User: Here is a nanobody and its target, a winged helix-turn-helix domain-containing protein from Candidatus Firestonebacteria. How does the starting design sit?

Target: MIQEFLSSPGKIWTYLREHGESSVYKMKKDLSMTDSMLYIGIGWLAKEGKLDIRRDDGSLKVRLIQ

Starting design: QVQLQESGGGLVQPGGSLRLSCAASGSVDFILVAGWYRQAPGKQREQVATIFADGDTRYADSVKGRFTISRDNAKNTVYLQMNSLKPEDTAVYYCNAFLFSSLRGLQESWGQGTQVTVSS

The predicted pose of the binder on its target:
């Protein structure tokens, strides 16, 4: 279980490096993650200052910063 | 700071094998994702192989079936086993990792590169 959650930030980071800013919906589908895995990984990256999160047209968009 | 150091490069004949190692120096609690990239003269750096914390792997089409990425978490070391080497595999190979350290949090690091040359 903990190993699953440890993989989430790395997969999200890699995805955003390859695709640029993406909606949470698209990321969840493309990465085949549960909501829990996705949001915990986003939370960790955001806490570390690695993400910008904005609301656009009723959806959340996420992008890497620096 | 965490630095990555590659080793294991060299000159090898076509059809031969090499094993590259990438060791993290410094305080590292865990590696979230690591991989190997390569750059040949006059070409862009390209992804070769990636390994995630859960063990999932990803390979460039040009190396599938010939290269294997693996990791030893106890040693904070990532390996690339390269079999059936071809002249077109000639490049500088770079290790890359996104990792957590207690001193600096999450960070990306790159190695300095190790030369692999495949020729008769």

Expert: Numbering sequentially along each chain, the binder's CDR1 lies against target L6, P9, G10, W13 and W44. CDR2 covers target L6, S7, G10, K11 and T14, with salt bridges to K11 and E18. CDR3 meets target W13, W44, L45, E48 and K50, while binder Y37, N96 and E108 engage target R17. Every structure here, and every gain, loss or tie, is a computational estimate, not a measurement.

User: Suppose someone swaps in L to I at binder position 32. Is that an upgrade?

Expert: No, a predicted downgrade. Binder L32 rests against target P9 and W44, whereas the isoleucine candidate finds no reliable placement. Branching nearer the backbone may suit this spot poorly.

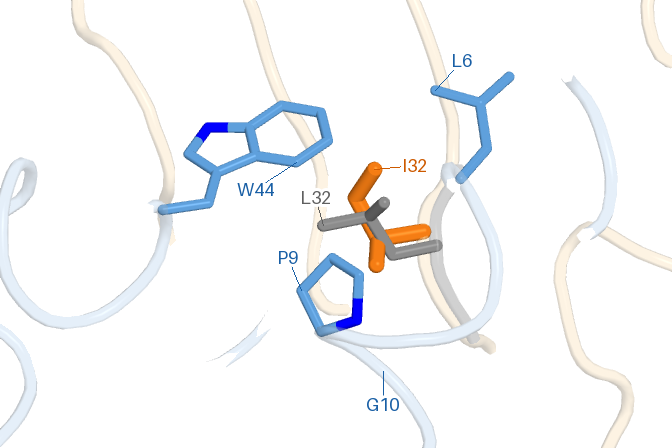
L to I at position 32 near target P9 and W44, with the old side chain gray, the new one orange and target residues blue. The close-ups each come from a single predicted structure, whose polar contacts are dashed; the text counts only contacts that most of the models share.

User: If you try F to D at position 52 with F to E at position 98, what do you anticipate?

Expert: A steep predicted decline, with no convincing pose. Binder F52 covers target G10, K11 and T14, and binder F98 touches target W13 and L45. Burying acids in place of these rings is probably costly, though either mutation could be responsible.

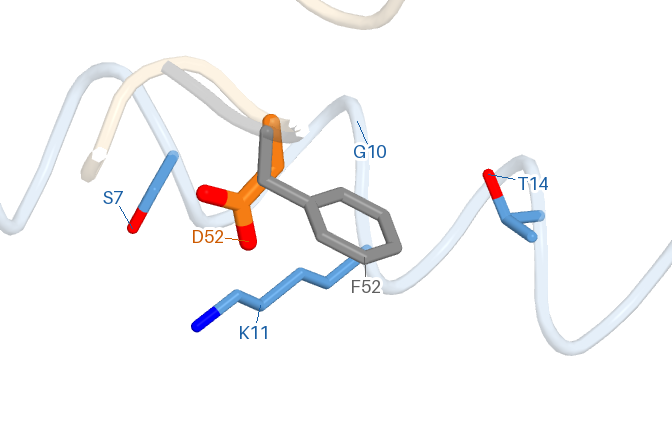
F to D at position 52, laid onto the earlier pose, near target G10, K11 and T14.

User: Could E to D at position 108 give a tighter hold?

Expert: No, the predicted hold stays similar. The shorter acid still touches target W13 but loses the salt bridge to R17, so that bridge seems dispensable. The starting design remains the running best.

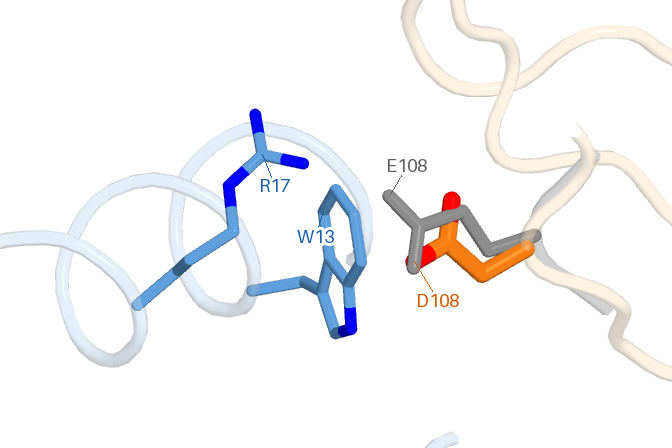
E to D at position 108, beside target W13 and R17.

User: Tell me whether D to W at position 56 affects binding.

Expert: It doesn't appear to in the model. Binder D56 forms a salt bridge with target K11, which tryptophan only grazes. Binder D54 also pairs with K11, perhaps cushioning the loss. The mutation is not kept.

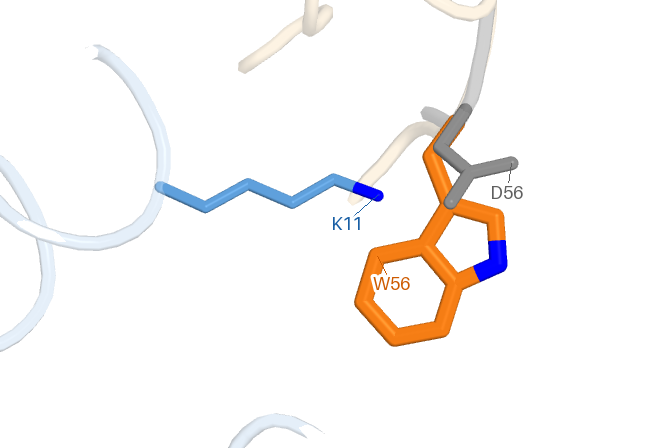
D to W at position 56, beside target K11.

User: Would F to W at position 30 plus F to Y at position 100 be an upgrade?

Expert: Yes, a predicted upgrade, and the new running best. Binder position 30 still meets target L6 and W44, and position 100 still meets W44. Larger aromatics may cover this greasy patch better, but this candidate cannot separate their contributions.

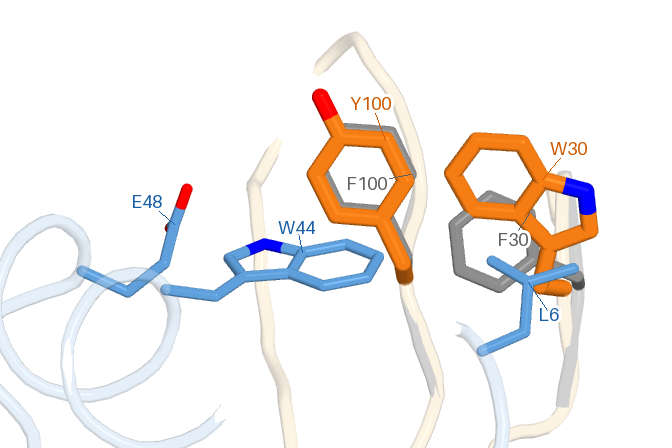
F to W at position 30 and F to Y at position 100, near target L6, W44 and E48.

User: What would you expect from V to P at position 33 with D to I at position 54?

Expert: A large predicted decline, without a dependable pose. Binder V33 sits against target G10 and W13, while binder D54 touches target S7 and pairs with K11. Proline may distort the loop and isoleucine cannot pair with lysine, so either could matter.

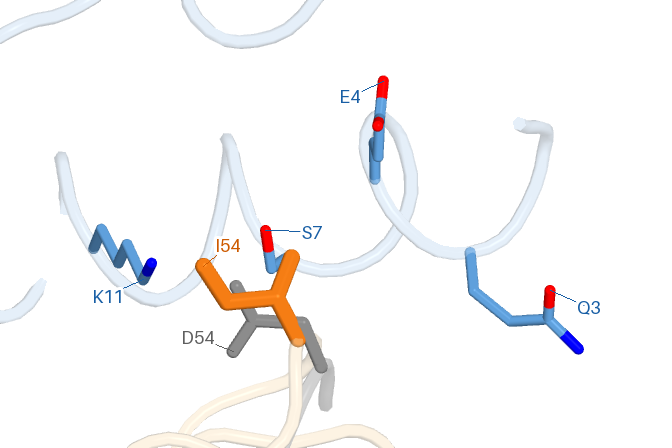
D to I at position 54, laid onto the earlier pose, near target S7 and K11.

User: Could N to S at position 96 and F to W at position 98 tighten the hold?

Expert: No, the predicted hold is far looser, and the placement is uncertain. Serine may fall short of target R17, which binder N96 hydrogen-bonds. Tryptophan may also crowd the space binder F98 fills beside target W13 and L45.

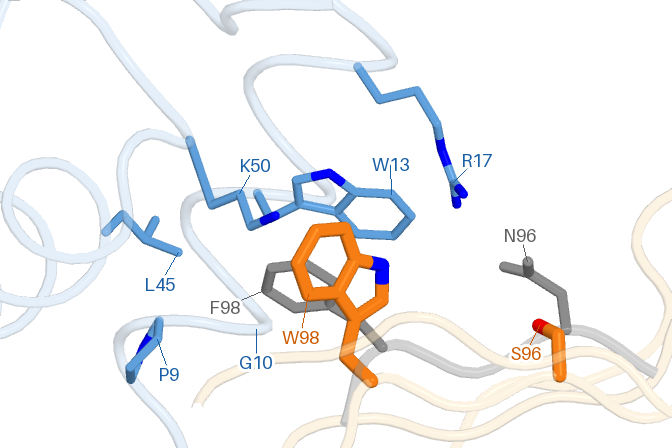
N to S at position 96 and F to W at position 98, near target W13, R17 and L45.

User: Does E to R at position 108 affect binding?

Expert: It seems to: predicted binding weakens sharply, and no credible pose emerges. Binder E108 touches target W13 and pairs with R17. Since aspartate is tolerated without that bridge, the likelier problem is a bulky positive side chain facing R17.

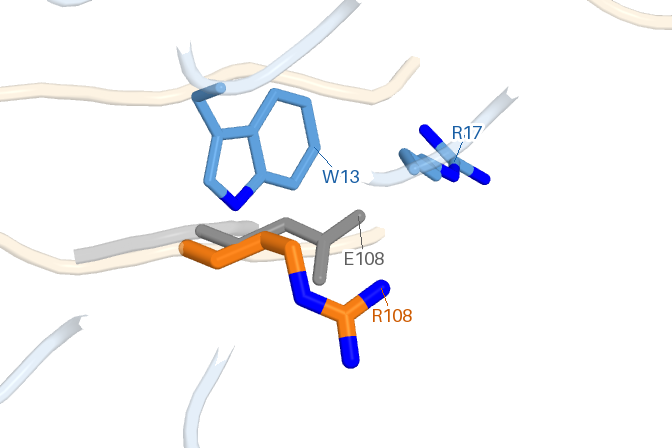
E to R at position 108, beside target W13 and R17.

User: Suppose we swap in L to F at position 32 and N to G at position 96. An upgrade?

Expert: No, a predicted downgrade. In the running best, binder L32 touches target P9, and phenylalanine adds W44. But glycine gives up the hydrogen bond to target R17, binder Y37 loses its own, and binder A53 and L106 slip off target L6 and W44, respectively. These losses may outweigh the gain, though neither mutation is isolated.

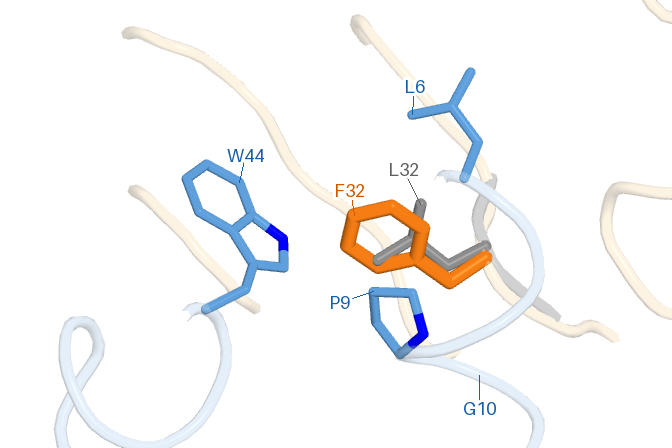
L to F at position 32, near target P9 and W44.

User: What do you anticipate from A to Y at position 53?

Expert: A predicted improvement, making this the running best. Binder A53 reaches only target L6, whereas tyrosine spreads across Q3, L6 and S7. A ring with a polar tip plausibly suits this partly greasy, partly polar stretch of helix.

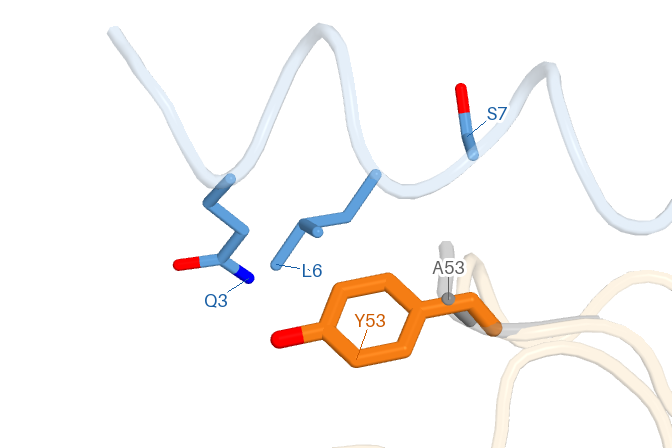
A to Y at position 53, beside target Q3, L6 and S7.

User: Could W to F at position 30 with Y to A at position 53 give a tighter hold?

Expert: No, a looser predicted hold. Binder F30 keeps target L6 but loses W44, and binder A53 loses target Q3 and just brushes L6 and S7. That fits the gain from tyrosine at 53, while leaving the value of W30 unsettled.

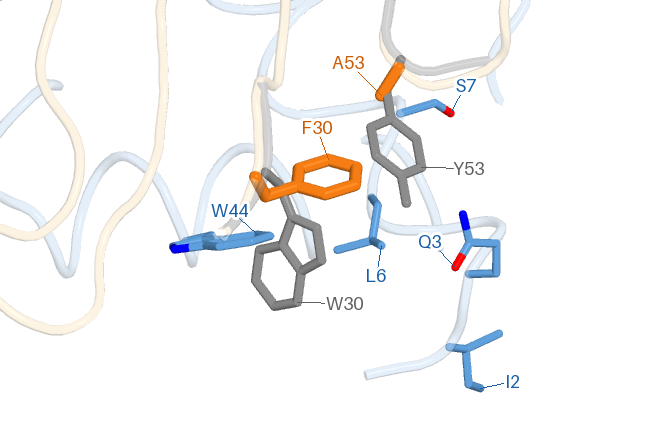
W to F at position 30 and Y to A at position 53, near target Q3, L6, S7 and W44.

User: Tell me whether V to L at position 33 with Y to W at position 53 affects binding.

Expert: It seems to: predicted binding falls steeply, with no trustworthy pose. Leucine may be too large against target G10 and W13, or tryptophan may fit poorly along target Q3, L6 and S7.

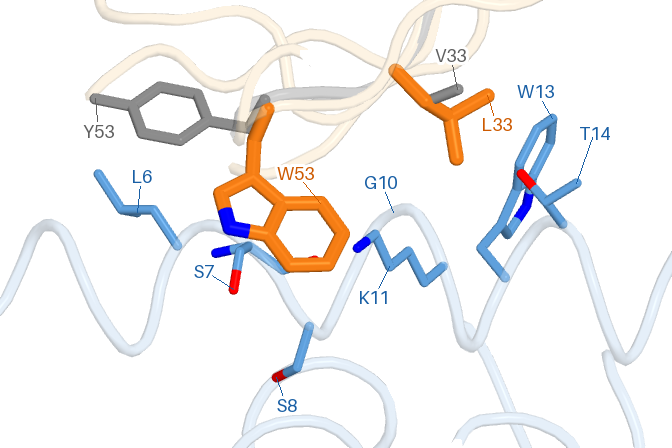
V to L at position 33 and Y to W at position 53, laid onto the earlier pose, near target L6, S7, G10 and W13.

User: Is Y to M at position 53 plus L to M at position 106 an upgrade?

Expert: No, more of a wash in the prediction, so neither is kept. Binder M53 retains only target L6. Binder M106 trades target K50 for P9, keeping W44, L45, E48 and its backbone hydrogen bonds, while binder L32 loses P9. Gains and losses may cancel.

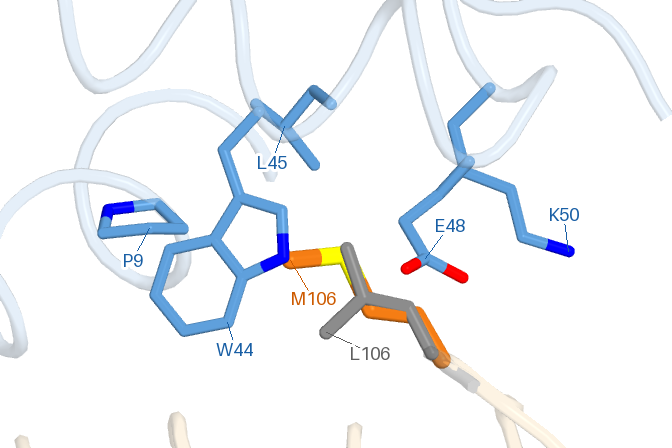
L to M at position 106, near target P9, W44, L45, E48 and K50.

User: If you try V to I at position 33, what outcome do you expect?

Expert: A large predicted decline, with no reliable docking. Binder V33 nestles against target G10 and W13. Glycine lets a partner come very close to the helix, so even one extra carbon may not fit. That would also fit the leucine and proline candidates, if the site needs valine's particular shape.

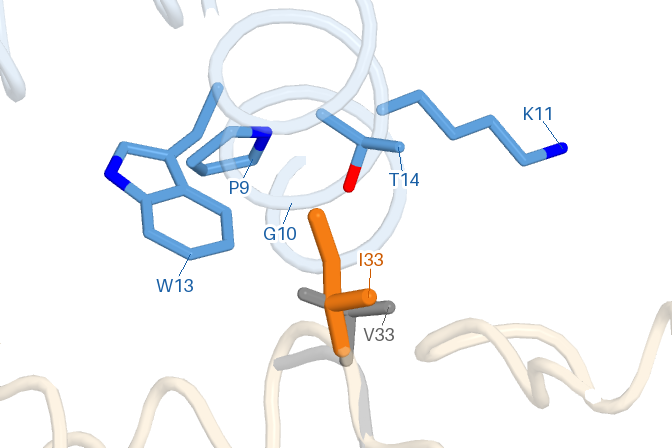
V to I at position 33, laid onto the earlier pose, near target G10 and W13.

User: Could F to R at position 98 strengthen the hold?

Expert: No, the modelled hold is much looser. Arginine keeps target W13 and hydrogen-bonds to T14, but leaves L45 and presses its positive charge close to R17. Binder V33 also loses W13. The new bond apparently cannot offset repulsion and lost hydrophobic packing.

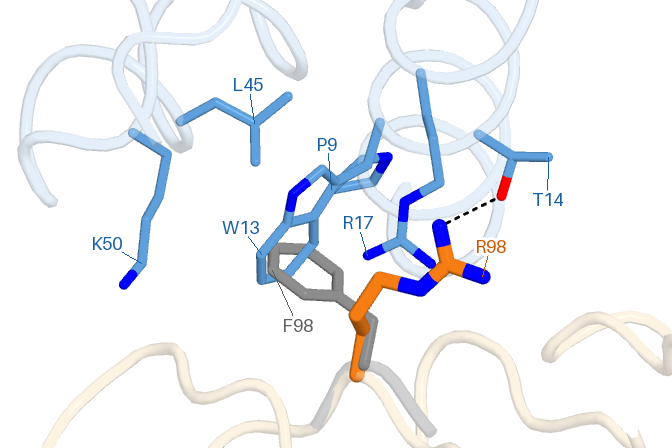
F to R at position 98, near target W13, T14, R17 and L45.

User: Does L to Q at position 106 affect binding?

Expert: It seems to: predicted binding improves, and this becomes the running best. Like leucine, glutamine lies against target W44, L45, E48 and K50, with backbone hydrogen bonds to E48 and K50. Its amide adds a hydrogen bond to the backbone of W44, a likely source of the gain. Binder L32 also shifts from target P9 to W44.

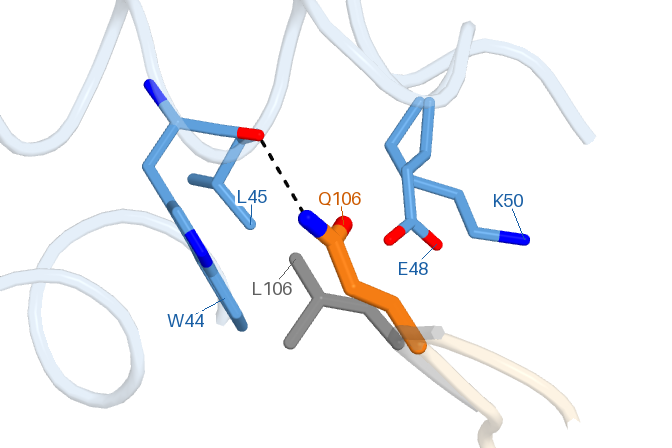
L to Q at position 106, beside target W44, L45, E48 and K50.

User: Suppose someone swaps in Y to F at position 100. Is that an upgrade?

Expert: No, a predicted downgrade. Both rings rest on target W44, so the contacts don't explain it. Still, the mutation removes only the hydroxyl, suggesting that binder Y100 contributes to the earlier paired gain.

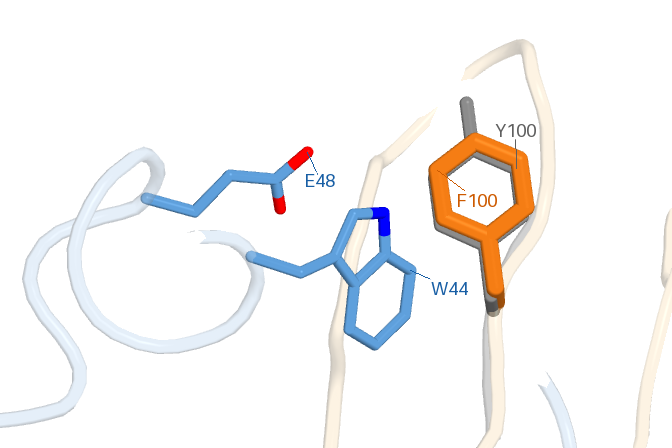
Y to F at position 100, near target W44 and E48.

User: What do you anticipate from R to K at position 58?

Expert: Essentially no predicted change, so arginine stays. Both side chains form a salt bridge with target E18, suggesting that either positive charge serves.

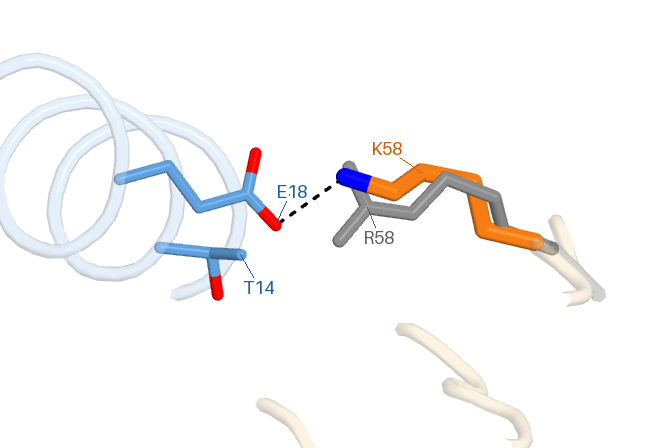
R to K at position 58, near target T14 and E18.

User: Which design is best overall?

Expert: The one carrying W30, Y53, Y100 and Q106. It is predicted to bind far better than the start, with moderate confidence in its interface. In that model, binder Y53 hydrogen-bonds to target Q3, and binder W30 touches only target L6.

Final design: QVQLQESGGGLVQPGGSLRLSCAASGSVDWILVAGWYRQAPGKQREQVATIFYDGDTRYADSVKGRFTISRDNAKNTVYLQMNSLKPEDTAVYYCNAFLYSSLRGQQESWGQGTQVTVSS

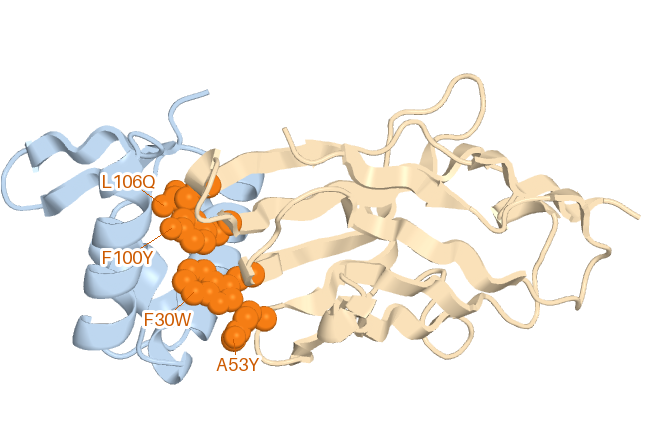
The whole final complex, with the target pale blue, the binder pale orange and side chains that differ from the start as orange spheres.

User: So what does this target want from a binder?

Expert: The predictions favor a closely fitted hydrophobic center: binder V33 against target G10 and W13, F98 against W13 and L45, and L32 near P9 and W44. Binder F52 probably belongs here too, though it is never mutated alone.

Around that center, they favor side chains that combine packing with a polar tip: binder Y53 along target Q3, L6 and S7, Y100 on W44, and Q106 reaching the backbone of W44. The case for binder W30 is less certain.

At the charged edge, they favor an acid at binder 108, tolerate either arginine or lysine at 58, and leave room to vary 56. Keeping binder D54 by target K11, and Y37 and N96 by target R17, looks prudent. They disfavor isoleucine at 32, extra bulk at 33, and positive charge at 98 or 108, next to target R17.